The target is an anti-sigma regulatory factor (Ser/Thr protein kinase) from Eubacterium cellulosolvens.

Target sequence: MNGNVTVELTIESKLENVELLTDWINTIMEGCSYPRKIQTKIDVVIDELFSNIVYYAYPDFVGKTTIRLEIPEDRSSLTMVFIDSGEEYNPLVFEDPDITLPADDRAIGGLGILVVKSLMDDIRYERKDNQNFLSLYKATT

Starting binder: MTPREIALLDARIFLRHLQIALESVEDDFADFLKRRKLGGGTDAERRHLQRLMAIHRAAIEDTEARIRRLE

Modelled complex:
């Protein structure tokens, strides 16, 4: 695969569709010769974020999520954008858990986003045009 | 699946995700130590990476304990 790659997939926001998304992204990343270790990290990020969209952006009905994948020609990085028209939901507002507290006292809702933050190099959120945009960047070289 | 079986599956999946994330942070810390030997890196970066490892290790212990309760 040569040149810059920008592709999108739009799927219904159902947990059972996570495999469609990961299969789609893995096919593209394999075609761009990304290392398996990077593909594994992206799969984890998708699992955590797509579940959040299903639960928090669309609590009462099945919506749609668009995933945009942007890959520069030199394959030095990857940008992934999650776009949905659900309720406003910024996952970046969750505080990191305070590990000095006993386990029962720790905030639970932020653990998935902590995993995502540890795997990606930059994460940005924007609400515009009644849509949520969550942009994730990973340097791969 | 029962609610208990679903919770157990979810906890086991999340444990795997935590382990993958911890490995990534540990790799970053190893790279930081190499840069430190060459005079690079900052104390703020060191503290950040150490904090992330500690958070993931605590979450792993919590999740392992939850799995034991559900089994």
């Amino acid at each position: 695969m040569n040149g810059n790659v920008t592709v999108e997939l739009t799927i219904e926001s159902k947990l059972e569709n996570v495999e469609l998304l990961t299969d789609w992204i893995n096919t593209i990343m394999e075609g761009c010769s990304y290392p398996r270790k990077i593909q594994t990290k992206i799969d984890v990020v998708i699992d955590e974020l797509f579940s959040n969209i299903v639960y928090y952006a669309y609590p009462d009905f099945v919506g749609k999520t668009t995933i945009r994948l942007e890959i520069p020609e030199d394959r030095s990085s990857l940008t992934m954008v999650f776009i949905d028209s659900g309720e406003e939901y910024n996952p970046l507002v969750f505080e990191d858990p305070d590990i000095t507290l006993p386990a029962d006292d720790r905030a639970i809702g932020g653990l998935g986003i902590l995993v995502v933050k540890s795997l990606m190099d930059d994460i940005r959120y924007e609400r515009k045009d009644n849509q949520n945009f969550l942009s994730l960047y990973k340097a791969t070289t | 699946m029962t609610p208990r079986e679903i919770a157990l599956l979810d906890a086991r999946i999340f444990l795997r995700h935590l382990q993958i994330a911890l490995e990534s942070v540990e790799d970053d810390f190893a790279d930081f130590l190499k840069r430190r030997k060459l005079g690079g890196g900052t104390d703020a970066e060191r503290r950040h990476l150490q904090r992330l490892m500690a958070i993931h290790r605590a979450a792993i212990e919590d999740t392992e304990a939850r799995i034991r309760r559900l089994e």

All structures and binding outcomes here are computer predictions rather than laboratory measurements.

The first design, His56Tyr/Ile67Val, is predicted to strengthen binding and becomes the working design, the baseline for what follows. On the binder's second helix, His56 lay against target Leu114 and hydrogen-bonded to Ser118. The longer tyrosine keeps both interactions, adds packing against Val115 and Ser118, and hydrogen-bonds to the backbone of Leu114 and Val115. Binder Leu52 also gains contact with Leu114, while Ala21, Ile55 and Ala58 each lose a contact. Position 67 stays clear of the target, so tyrosine is the likelier contributor.

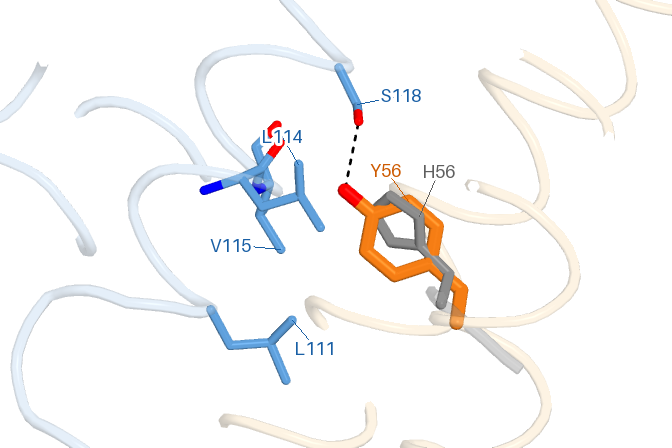
His56Tyr, with the old side chain in gray, the new in orange, and target Leu111, Leu114, Val115 and Ser118 in blue. Dashes in these pictures mark polar contacts in a single prediction; the text goes by what most predictions agree on, which may be fewer bonds.

With Arg16Lys/Asp27His, binding is predicted to weaken, and the working design stands. Both positions lie on the first helix. Arg16 only grazed target Thr40, and lysine makes no lasting contact. Asp27 formed a salt bridge with target Lys37, whereas histidine just brushes Asp104 in an altered pose. Losing the charge pair may have let the binder shift.

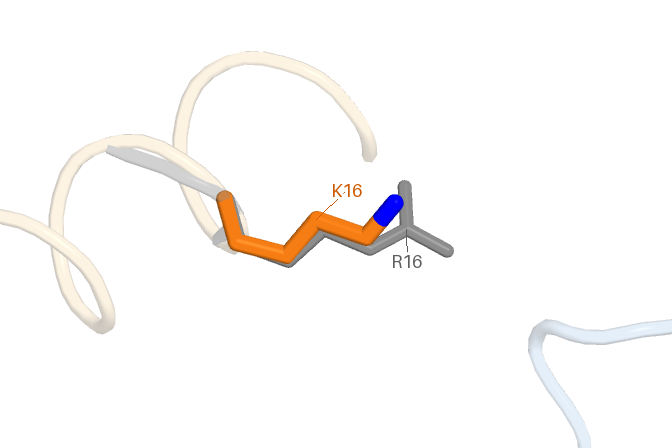
Arg16Lys, with the old binder laid onto the new pose and no target residue near enough to draw.

Arg51Thr/Ile55Thr/Arg66Leu is predicted to strengthen binding, and all three second-helix replacements are kept. Thr51 gives up arginine's salt bridge with target Asp96. Thr55 only skims Leu111 and Leu114, where isoleucine packed against Ile99 and Leu114, and position 66 trades a faint touch on Asp104 for one on Ala103. These thinner contacts do not explain the gain.

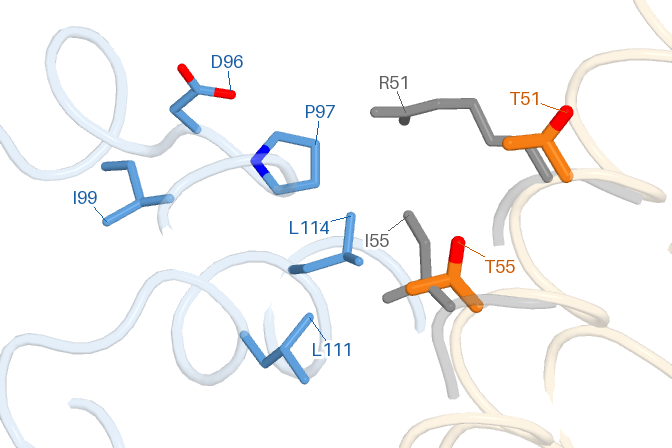
Ile55Thr and Arg51Thr near target Asp96, Pro97, Ile99, Leu111 and Leu114.

Phe14Tyr/His17Ile/Tyr56Ala is predicted to weaken binding sharply and is dropped. No reliable pose emerges, so only the old contacts are informative: Phe14 rested on target Leu111, His17 touched Val44 and hydrogen-bonded to Asp47 and Glu48, and Tyr56 covered Leu114, Val115 and Ser118. Neither isoleucine nor alanine has a side chain that can hydrogen-bond, so both helices plausibly lose an anchor at once.

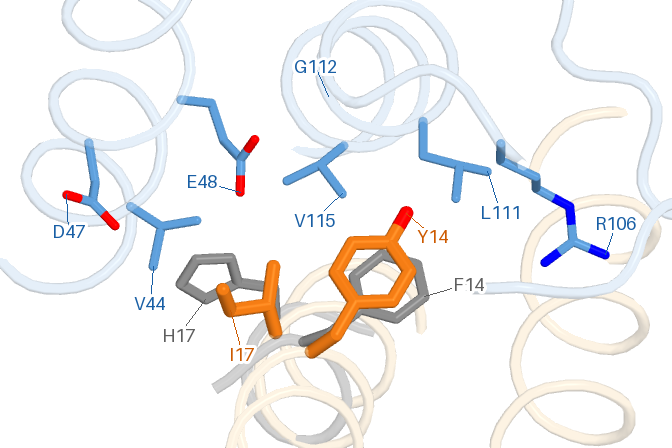
His17Ile and Phe14Tyr, with target residues including Val44, Asp47, Glu48 and Leu111.

Phe14Leu leaves predicted binding about the same and is not adopted. The smaller leucine loses the ring's packing on target Leu111 and only brushes Ile108. That first-helix contact appears dispensable, at least when a hydrophobic side chain remains.

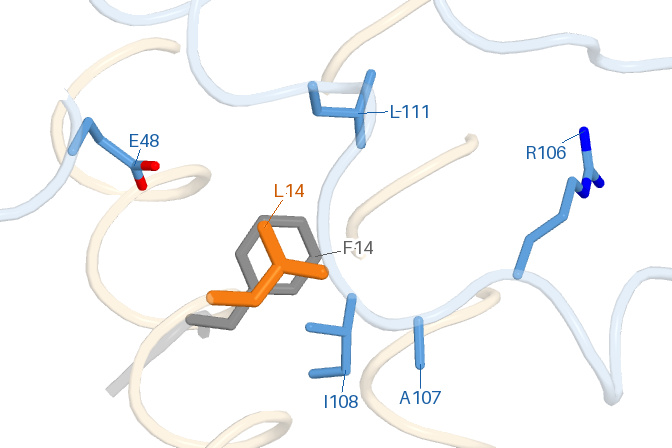
Phe14Leu near target Glu48, Ile108 and Leu111.

Reverting with Tyr56His is predicted to weaken binding greatly, so tyrosine stays. Histidine still meets target Leu114 and hydrogen-bonds to Ser118, but the backbone hydrogen bonds and the packing on Val115 and Ser118 vanish, as does binder Leu52's contact with Leu114. New contacts from binder Phe14 to Glu48 and Ala21 to Leu119 do not compensate. This single replacement isolates the value of Tyr56, which probably lies in its broad ring and far-reaching hydroxyl.

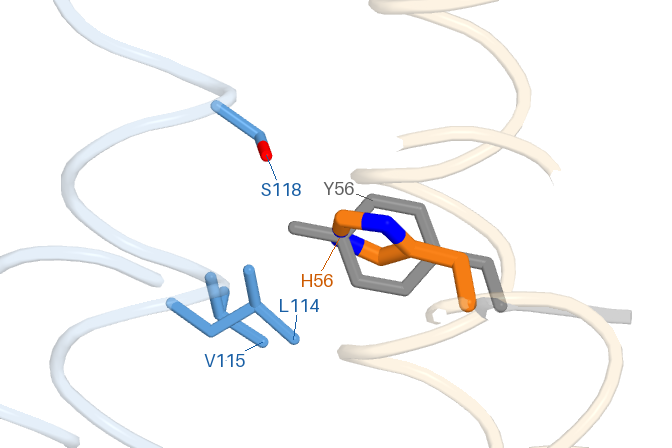
Tyr56His beside target Leu114, Val115 and Ser118.

For Asp27Ser/Leu52Lys, the prediction is much weaker binding, and the pair is discarded. The binder finds no convincing placement. Serine cannot reproduce the salt bridge to target Lys37, and lysine puts a charge where Leu52 lay against hydrophobic Leu114. Either could be responsible.

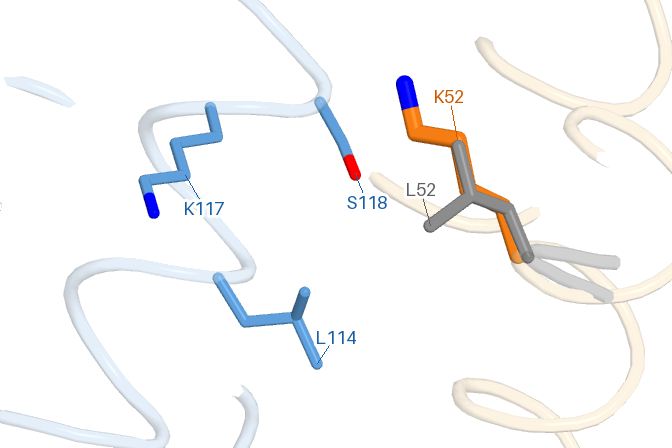
Leu52Lys near target Leu114, Lys117 and Ser118.

His17Asn is predicted to weaken binding, and the working design keeps histidine. Asparagine retains packing on target Val44 but loses all contact with Asp47 and Glu48, including the hydrogen bonds. Polarity alone seems insufficient: the side chain probably needs histidine's reach and shape to engage the acidic pair.

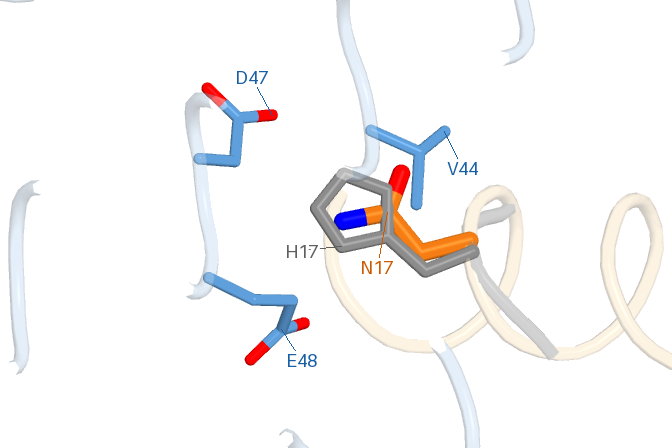
His17Asn facing target Val44, Asp47 and Glu48.

Leu18Met/Asp27Tyr is predicted to weaken binding substantially and is set aside. Leu18, on the first helix, only skimmed target Leu111 and Val115, and methionine settles more fully on Leu111. Tyr27, however, finds no steady partner in place of the salt bridge to Lys37. The lost charge pair is the more obvious suspect, though the effects are not separated.

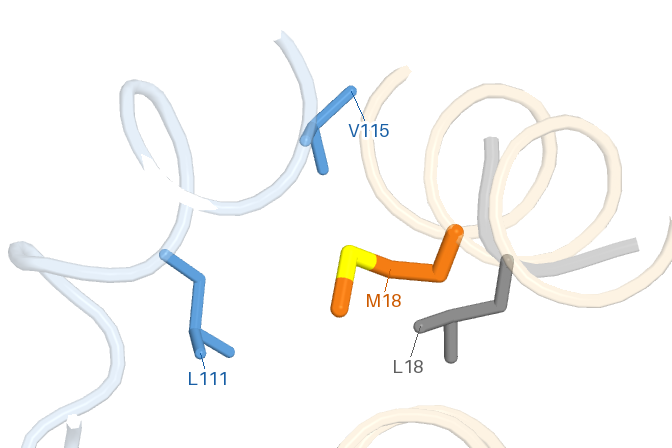
Leu18Met beside target Leu111 and Val115.

Asp62Gln is predicted to strengthen binding and joins the working design. This second-helix aspartate paired with target Arg106 in the starting complex but by now has no steady contact. The longer, neutral glutamine packs against Ile108. Extra reach may help, as may removing a negative charge near target Asp104.

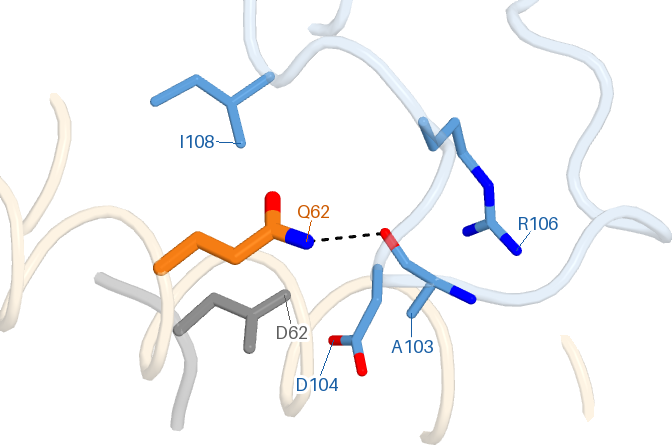
Asp62Gln near target Ala103, Asp104, Arg106 and Ile108.

A large weakening of binding is predicted for His17Met/Ala21Phe/Thr51Val, which is not kept. Its pose is too uncertain to assign new contacts. Methionine cannot supply histidine's hydrogen bonds to target Asp47 and Glu48, and phenylalanine may crowd the spot where the small Ala21 meets Val115. Valine is similar in size to Thr51, which has come to rest against target Ile99.

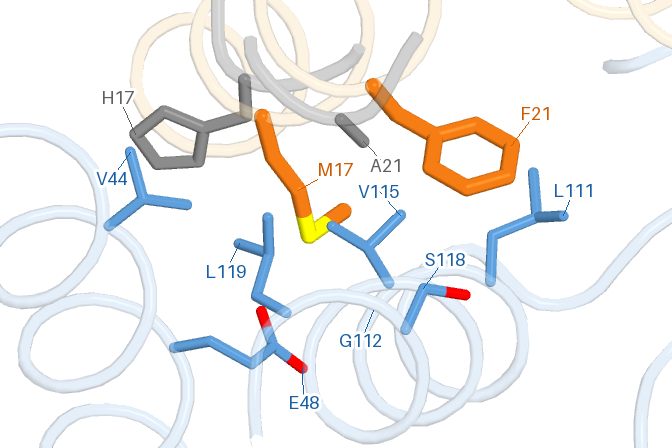
His17Met and Ala21Phe, with target residues including Val44, Glu48, Val115 and Leu119.

His17Met/Ala58Phe is predicted to weaken binding markedly, leaving the working design unchanged. Met17 packs against target Val44 and Val115 but abandons Asp47 and Glu48. Phe58 reaches Ile108, whereas alanine only grazed Ala103. Added hydrophobic contact apparently does not make up for the lost hydrogen bonds, although the bulkier position 58 could carry its own cost.

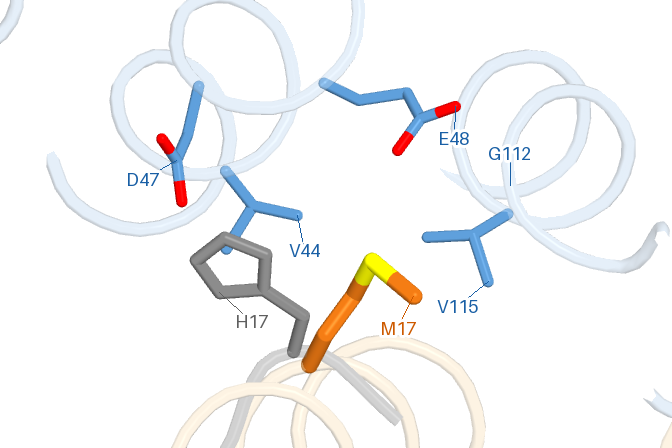
His17Met among target Val44, Asp47, Glu48, Gly112 and Val115.

Ala21Gly/Asp27Asn is predicted to weaken binding severely and is rejected. Glycine loses alanine's packing on target Val115, barely reaching Ser118 and Leu119, and tends to loosen helices. Asparagine resembles aspartate in size but lacks its charge and no longer holds Lys37. Binder Glu23 loses its own salt bridge to Lys37, and Ile20 leaves Thr40 and Val44, suggesting that this stretch of the first helix loses its grip.

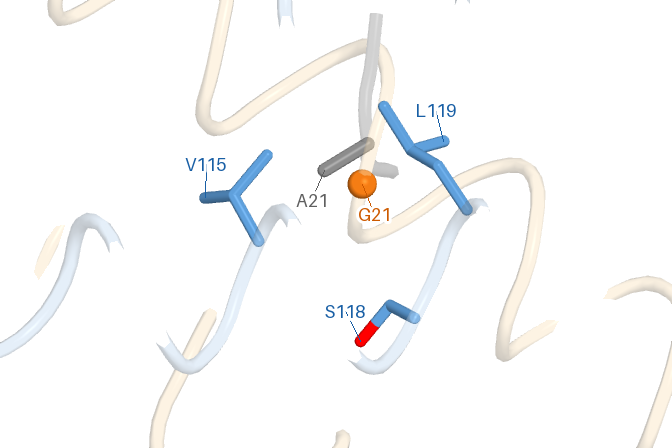
Ala21Gly near target Val115, Ser118 and Leu119.

With Asp27Tyr/Leu52Tyr/Gln62Phe, binding is predicted to weaken greatly, and none is carried forward. Tyr52 keeps contact with target Leu114 and adds a hydrogen bond to Asp96, while Phe62 trades Ile108 for Ala103, Asp104 and Ala107. Tyr27 again forfeits the salt bridge to Lys37, which may outweigh those additions.

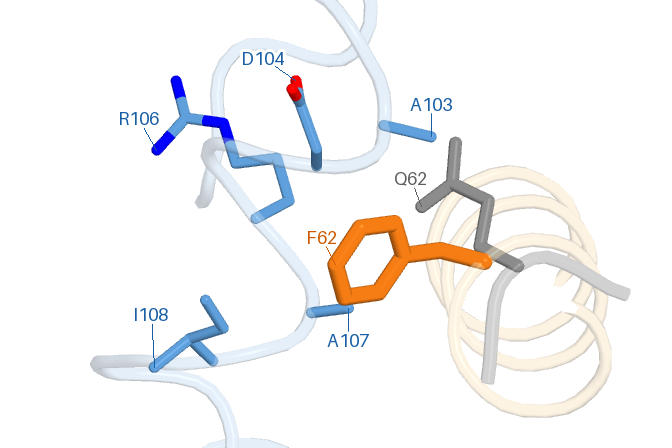
Gln62Phe near target Ala103, Asp104, Arg106, Ala107 and Ile108.

Ser24Ala/Thr63Gln is predicted to strengthen binding, and both enter the working design. Position 24 only brushes target Lys41, Ser118 and Leu119 before and after, and position 63 has no steady contact either way. Binder Phe14 gains packing on Glu48, but the contacts offer little explanation. Both new residues favor helices more than those they replace, which might steady the binder.

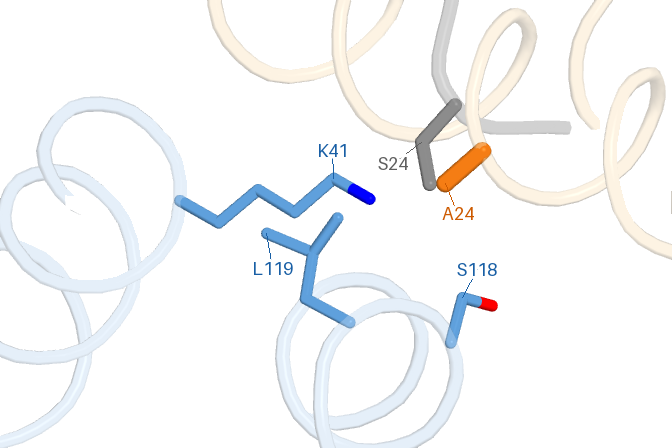
Ser24Ala near target Lys41, Ser118 and Leu119.

Ile20Trp/Thr55Val/Gln62Asp is predicted to weaken binding drastically and is not retained. No dependable pose is found. Ile20 fitted among target Thr40, Val44 and Leu119, where tryptophan may be too large. Thr55 had settled against Ile99, and Gln62 now packed on Ala103 and hydrogen-bonded to its backbone. Restoring aspartate undoes an earlier gain, but the three effects cannot be separated.

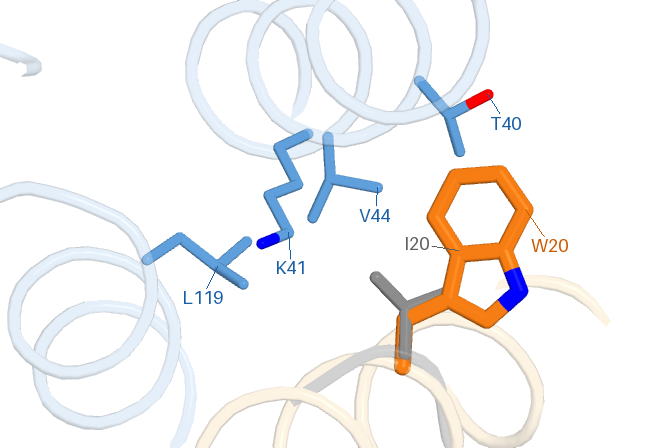
Ile20Trp laid onto the earlier design's pose, with target Thr40, Lys41, Val44 and Leu119.

The best design overall carries Ser24Ala/Arg51Thr/Ile55Thr/His56Tyr/Gln-free substitutions nowhere else but Asp62Gln/Thr63Gln/Arg66Leu/Ile67Val. It is predicted to bind far more strongly than the starting binder, with a confidently modelled interface.

Final sequence: MTPREIALLDARIFLRHLQIALEAVEDDFADFLKRRKLGGGTDAERRHLQTLMATYRAAIEQQEALVRRLE

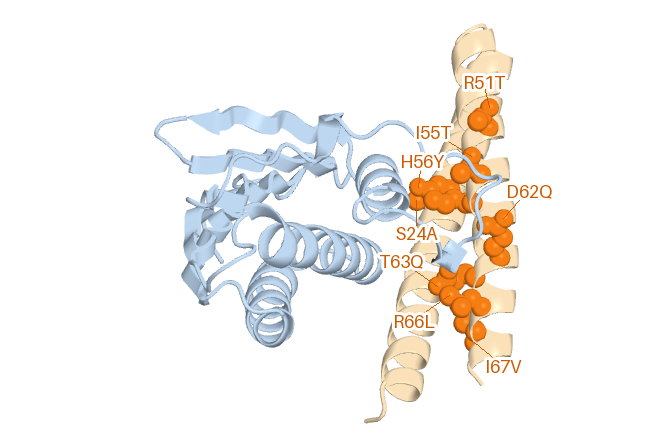
The whole final complex, with the target in pale blue, the binder in pale orange, and side chains that differ from the start as orange spheres.

The predictions favor a binder with an anchor on each helix, both backed by single replacements. Tyrosine at 56 covers target Leu114, Val115 and Ser118 and hydrogen-bonds there, while histidine at 17 lies on Val44 and engages Asp47 and Glu48. Neutral glutamine at 62 is also preferred over aspartate, ending up against Ala103. A negative charge at 27, alongside Glu23, appears to suit target Lys37: every design lacking Asp27 fares worse, although each carries other replacements too.

Around these, the modelled interface uses modest side chains: Ile20 against target Thr40, Val44 and Leu119, Ala21 against Val115, Leu52 against Leu114, and Thr55 against Ile99. Position 14 accepts phenylalanine or leucine. The predictions argue against shortening Tyr56, replacing His17 or removing the charge at 27. More tentatively, they disfavor large rings at 20 or 21, glycine at 21 and lysine at 52. Extra packing elsewhere rescues none of the designs that give up His17 or Asp27.